Side-chain replacements in a nanobody against an ArnR1-like winged helix-turn-helix protein

The surface covered by the binder was largely helical, with a patch of aromatic and aliphatic side chains bordered by acidic residues in one place and basic residues in another. It belonged to an ArnR1-like winged helix-turn-helix domain-containing protein from unclassified Candidatus Bathyarchaeota, and the binder was a 117-residue nanobody (VHH). Nothing was measured: every structure and every statement about binding came from computation.

Target sequence: MVRRSRLEIYFDVLKALDRGIYKPTRLMYKANLSWSSLQDTFEILLDGGFMAVEINKKSKRYRITDKGRRALSYHVRSLDGLVKAQQMFRR

Starting nanobody sequence: QVQLVESGGGLVQAGDSLRLSCAASGRTDDLVSLGWFRQAPGKERERVASIWIYFGFIDYADSVKGRFTISRDNAKRTLYLQMNTLKPEDTAVYYCAALDIHARRYWGQGTQVTVSS

Residues were numbered sequentially along each chain, not by an antibody scheme. In the starting model, the binder's CDR2 supplied a group of aromatic side chains, with F55 lying against target Y10, F11, L45 and F50, and W52, Y54 and F57 also touching the target. Binder R47 and R105 formed salt bridges with target D47, and binder D59 formed one with target K67. Each design was built on, and compared with, the best sequence up to that point, called the baseline.

1. For binding to the target, L99Y in CDR3 was predicted to be inconsequential. The leucine had only grazed target I44 and D47, whereas the tyrosine packed against both and made a hydrogen bond to E43. The pose shifted, however, and binder H102 lost its hydrogen bond to target D40. Gain and loss may have offset each other, and the starting sequence remained the baseline.

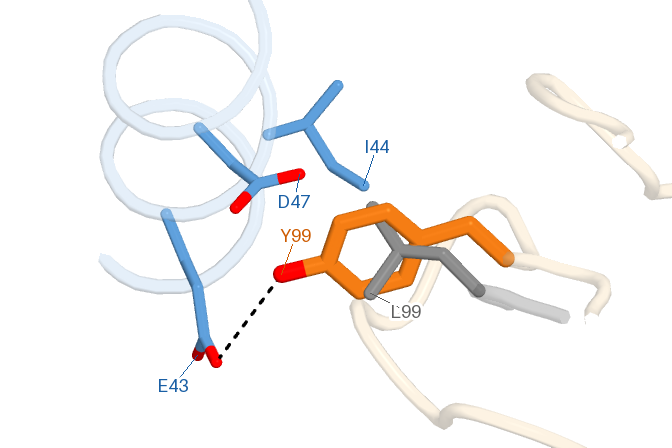
L99Y beside target E43, I44 and D47, with the old side chain in gray, the new one in orange and the target's residues in blue. The close-ups each come from a single predicted structure, whose polar contacts are dashed; the description keeps to bonds found in a majority of the models.

2. The design carrying G56I in CDR2 was computed to bind about as strongly as the baseline. The glycine had made marginal contact with target Q86, and the isoleucine made equally marginal contact with Y74. The added hydrophobic bulk apparently found little to bury itself against, and it was not retained.

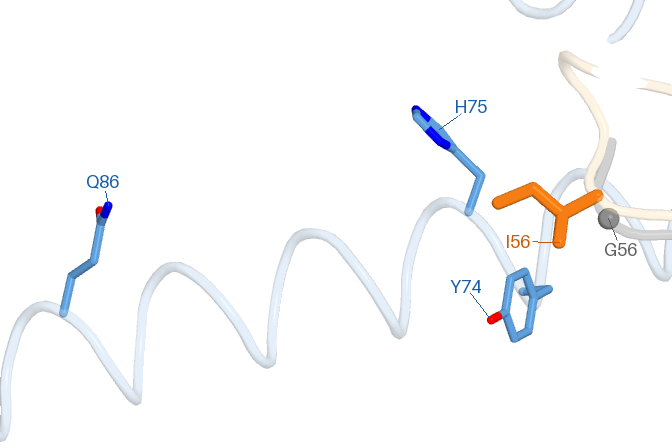
G56I with target Y74, H75 and Q86.

3. Once F55L was in CDR2, predicted affinity was essentially unchanged. The leucine preserved the phenylalanine's packing on target Y10, F11 and F50, although it no longer reached L45. In this background, a large aliphatic side chain seemed able to stand in for the ring. The baseline kept F55.

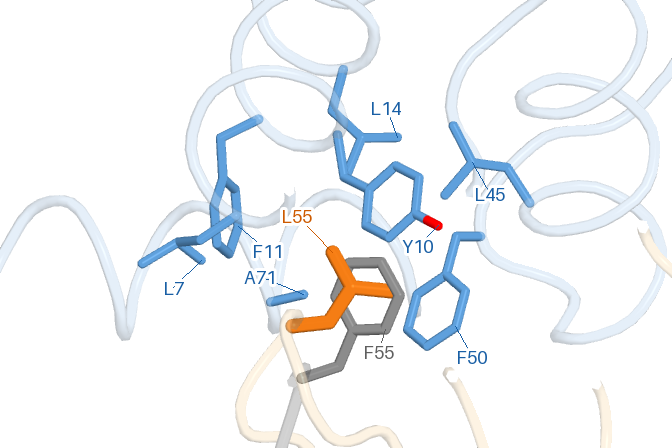
F55L among target L7, Y10, F11, L14, L45, F50 and A71.

4. Applied to the baseline, R105T in CDR3 strongly disfavored predicted binding. The arginine had formed a salt bridge with target D47, which a short, uncharged threonine cannot reproduce. The variant could not be placed reliably on the target, so its contacts were unknown, but loss of that charge pair was the likely cause. R105 was kept.

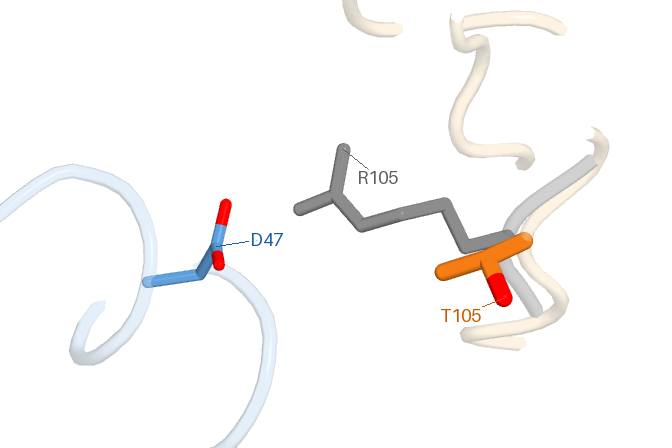
R105T near target D47, with the variant laid onto the earlier design's pose.

5. In the A103I variant, the binder's modelled hold on the target was about the same. This CDR3 alanine had packed on target E43, and the isoleucine extended the contact to D40 and I44. As the pose shifted, binder L99 settled against target I44 and binder I101 gained a backbone hydrogen bond to Y10, while binder V32 left I44 and H102 lost its bond to D40. The rearrangement appeared to be an even exchange and was not carried forward.

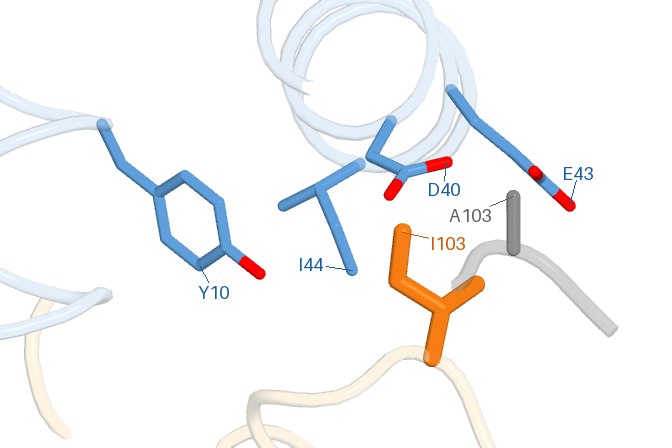
A103I with target Y10, D40, E43 and I44.

6. For binding to the target, L99R in CDR3 was predicted to be beneficial. Where the leucine had scarcely met the surface, the arginine packed on target E43 and I44 and formed salt bridges with E43 and D47. The pose moved, bringing binder A103 onto target I44 and giving binder I101 a backbone hydrogen bond to Y10, at the expense of the V32 contact with I44 and the H102 bond to D40. A similar rearrangement had brought no gain in design 5, nor had a neutral tyrosine at this position in design 1, which pointed to the positive charge as the useful feature. This design became the baseline.

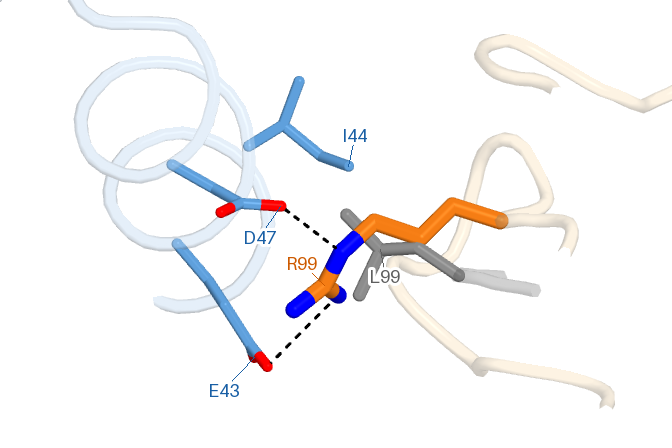
L99R with target E43, I44 and D47.

7. With F57E in CDR2, the nanobody was computed to bind more strongly than the baseline. The phenylalanine had lain against target F50, K67, R70 and A71. The glutamate gave up A71 but still packed on F50 and K67, and it formed a salt bridge with R70. Elsewhere, binder H102 gained a hydrogen bond to target R6. Glutamate probably suited this basic border because its methylene groups could pack while its carboxylate paired with the arginine. The replacement joined L99R in the baseline.

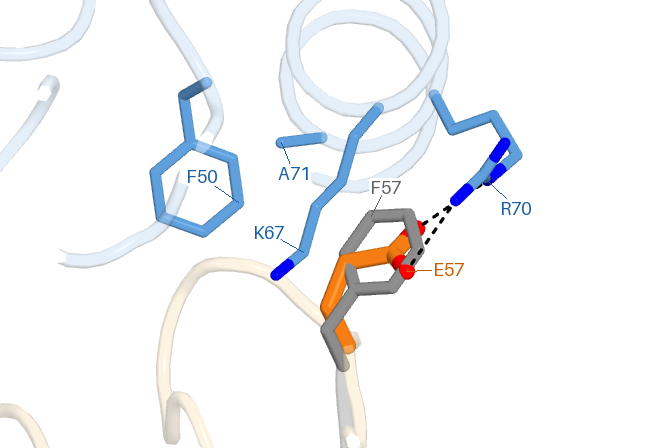
F57E with target F50, K67, R70 and A71.

8. With Y54H in the sequence, expected affinity stayed about level. In the current baseline this CDR2 tyrosine rested on target L7, and the histidine did likewise. A smaller, more polar ring was evidently sufficient for the contact but offered no advantage, so the baseline was unaltered.

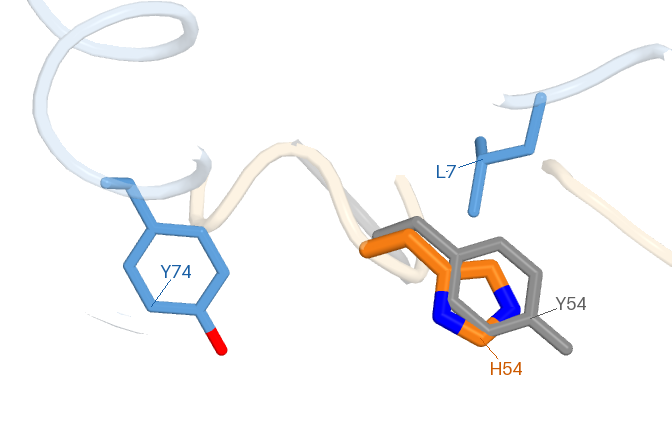
Y54H with target L7 and Y74.

9. Applied together to the baseline, F55L and E57D in CDR2 greatly disfavored predicted binding. Binder F55 had packed on target Y10, F11, L45, F50 and A71, while E57 had packed on F50 and K67 and paired with R70. No dependable pose emerged for the variant. Aspartate is a methylene shorter than glutamate and may have fallen short of R70. However, E57D was never tested alone, and F55L had been tolerated only before L99R and F57E were introduced, so the loss could not be assigned to either replacement. Neither was kept.

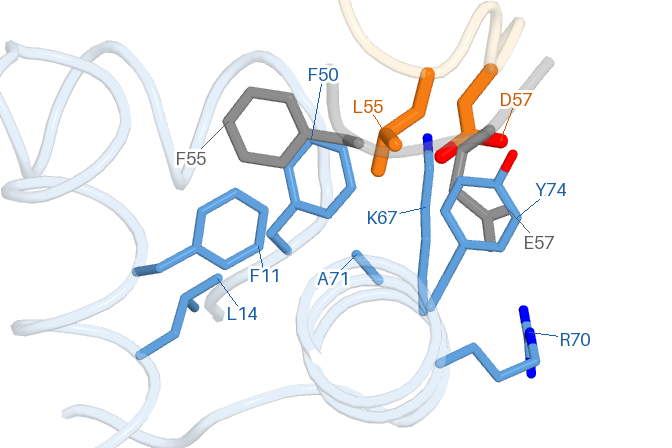
F55L and E57D with target F11, L14, F50, K67, R70, A71 and Y74.

10. In the I101T variant, the predicted hold on the target was little changed. The CDR3 isoleucine had packed on target R6, L7 and Y10 and made a backbone hydrogen bond to Y10. The threonine packed only on R6, but had backbone hydrogen bonds to both R6 and Y10. The added polar contact may have compensated for the lost packing. I101 stayed in the baseline.

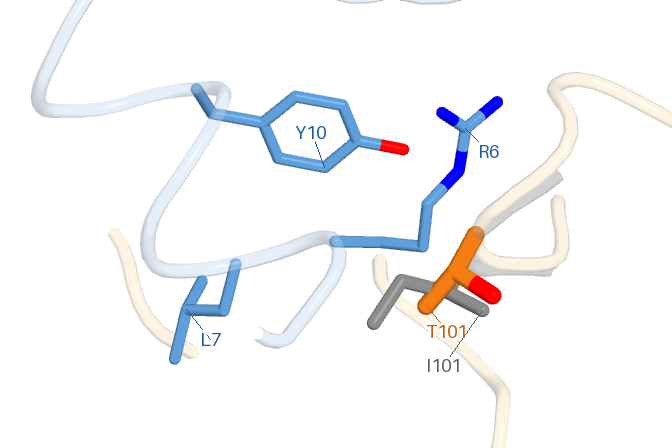
I101T with target R6, L7 and Y10.

11. For modelled binding, Y54F in CDR2 was of no real consequence. The phenylalanine packed on target L7 just as the tyrosine had. Together with design 8, this suggested that the hydroxyl contributed little and that different rings could serve here. The tyrosine was retained.

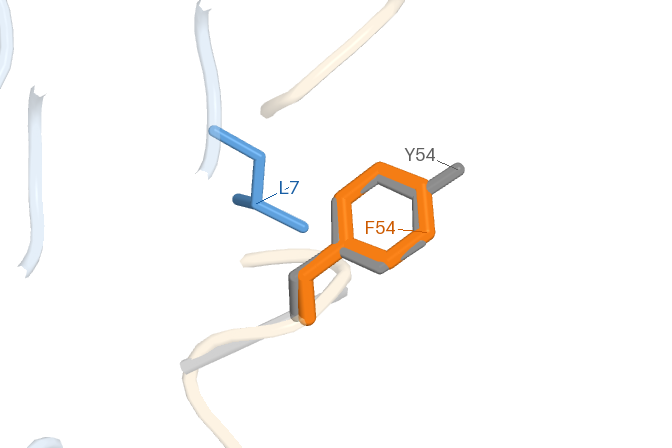
Y54F with target L7.

12. The design containing E57W in CDR2 was computed to bind far more weakly than the baseline. The tryptophan spread across target F50, K67, R70, A71 and Y74, but the salt bridge to R70 was gone. Binder F55 also lost its packing on target Y10 and L45, while binder Y54 acquired contacts with F11 and Y74 and a hydrogen bond to H75. The bulky ring thus seemed both to remove a useful charge and to unseat its neighbor, for which broader contact did not compensate. The design was discarded.

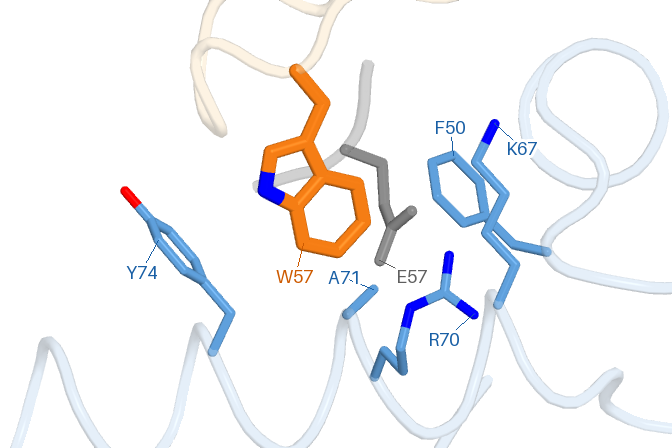
E57W with target F50, K67, R70, A71 and Y74.

13. Once F55V was in CDR2, predicted affinity was much lower. The valine kept contact with target F50 and A71 and touched Y74, but lost Y10, F11 and L45. Binder E57 no longer packed on target F50, and binder Y54 made the same new contacts as in design 12. Valine was probably too short to span the hydrophobic patch, whereas the longer leucine of design 3 had still reached Y10 and F11. F55 remained.

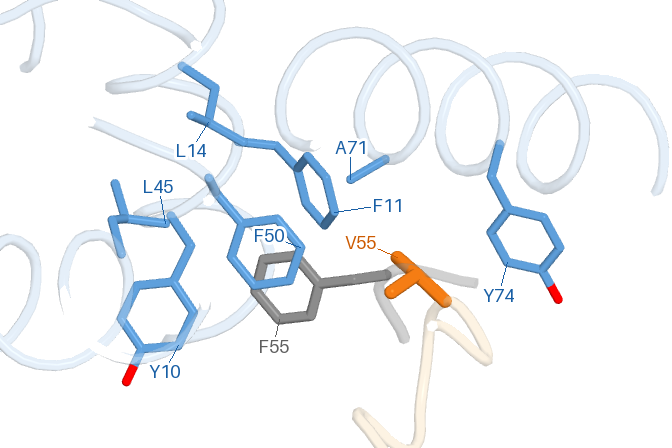
F55V among target Y10, F11, L14, L45, F50, A71 and Y74.

14. Applied jointly to the baseline, D29L in CDR1 and I53P in CDR2 favored predicted binding. The aspartate had had no consistent target contact, and the isoleucine had only brushed Y74. Now the leucine packed on target F89 and R91, and the proline on M88, all in the target's C-terminal loop. Binder A24 and T28 also came against F89, and binder L31 against M88. The pair appeared to provide a nonpolar seat for this tail, although their separate contributions were not resolved. Both entered the baseline.

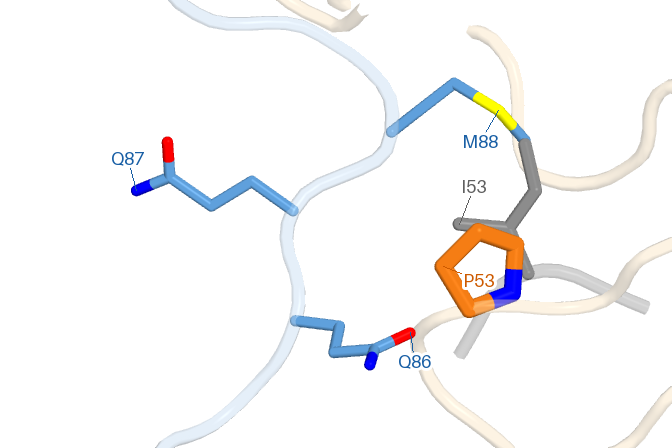
I53P with target Q86, Q87 and M88.

15. In the T28M variant, the binder's computed hold was about unchanged. The CDR1 threonine had packed on target F89, whereas the methionine found no lasting partner. Binder A24 also lost F89, and binder L29 lost both F89 and R91. The contacts did not explain why these losses cost so little. The replacement was not adopted.

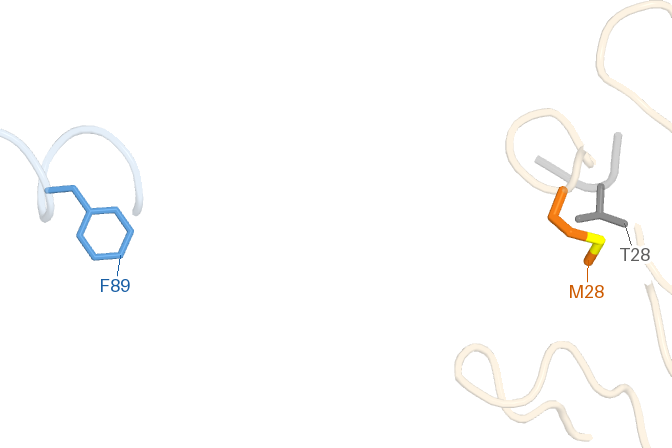
T28M with target F89.

16. For binding to the target, D100E in CDR3 was predicted to make little difference. The aspartate had lain at the fringe of target Y10 and I44, and the glutamate merely skirted I44. Binder H102 gained packing on target R6, while binder R77 lost a hydrogen bond to the backbone of R90. Neither acid had a charged partner on the target, which may explain why length mattered little. The baseline stood.

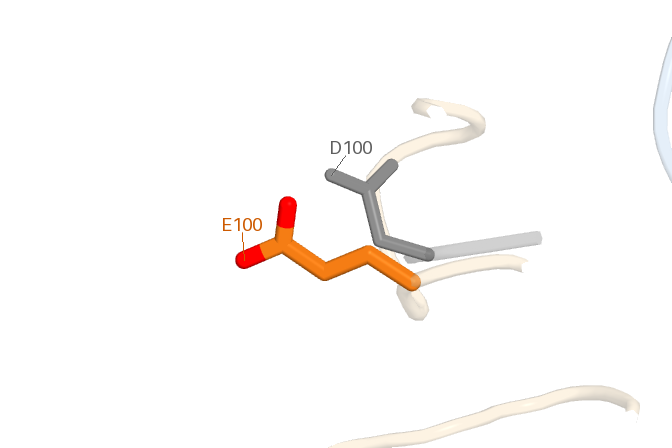
D100E, with no target residue close enough to be drawn.

The best sequence overall was design 14, which carried D29L, I53P, F57E and L99R. It had a confidently modelled interface and was predicted to bind far better than the starting nanobody.

Final nanobody sequence: QVQLVESGGGLVQAGDSLRLSCAASGRTLDLVSLGWFRQAPGKERERVASIWPYFGEIDYADSVKGRFTISRDNAKRTLYLQMNTLKPEDTAVYYCAARDIHARRYWGQGTQVTVSS

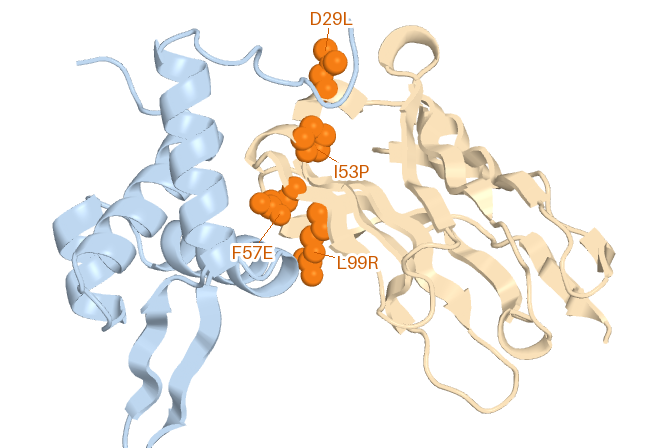
The whole final complex, with the target in pale blue, the binder in pale orange and the side chains that differ from the start as orange spheres.

The predictions favored a binder with a hydrophobic center and complementary charges around it. Position 55 called for a large nonpolar side chain, most dependably phenylalanine, across target Y10, F11, L45 and F50, with binder W52 packed alongside. Arginines at 99 and 105 suited the target's acidic E43 and D47, while glutamate at 57 suited target R70, next to the pairing of binder D59 with K67. Leucine at 29 and proline at 53 were favored as a pair against the target's M88, F89 and R91, in a tail whose backbone was also held by hydrogen bonds from framework R72, N74 and R77. The replacements tried at 28, 54, 56, 100, 101 and 103 were tolerated without predicted gain. The changes to avoid, according to the models, were a short neutral residue at 105, valine at 55, tryptophan at 57, and shortening 55 and 57 together.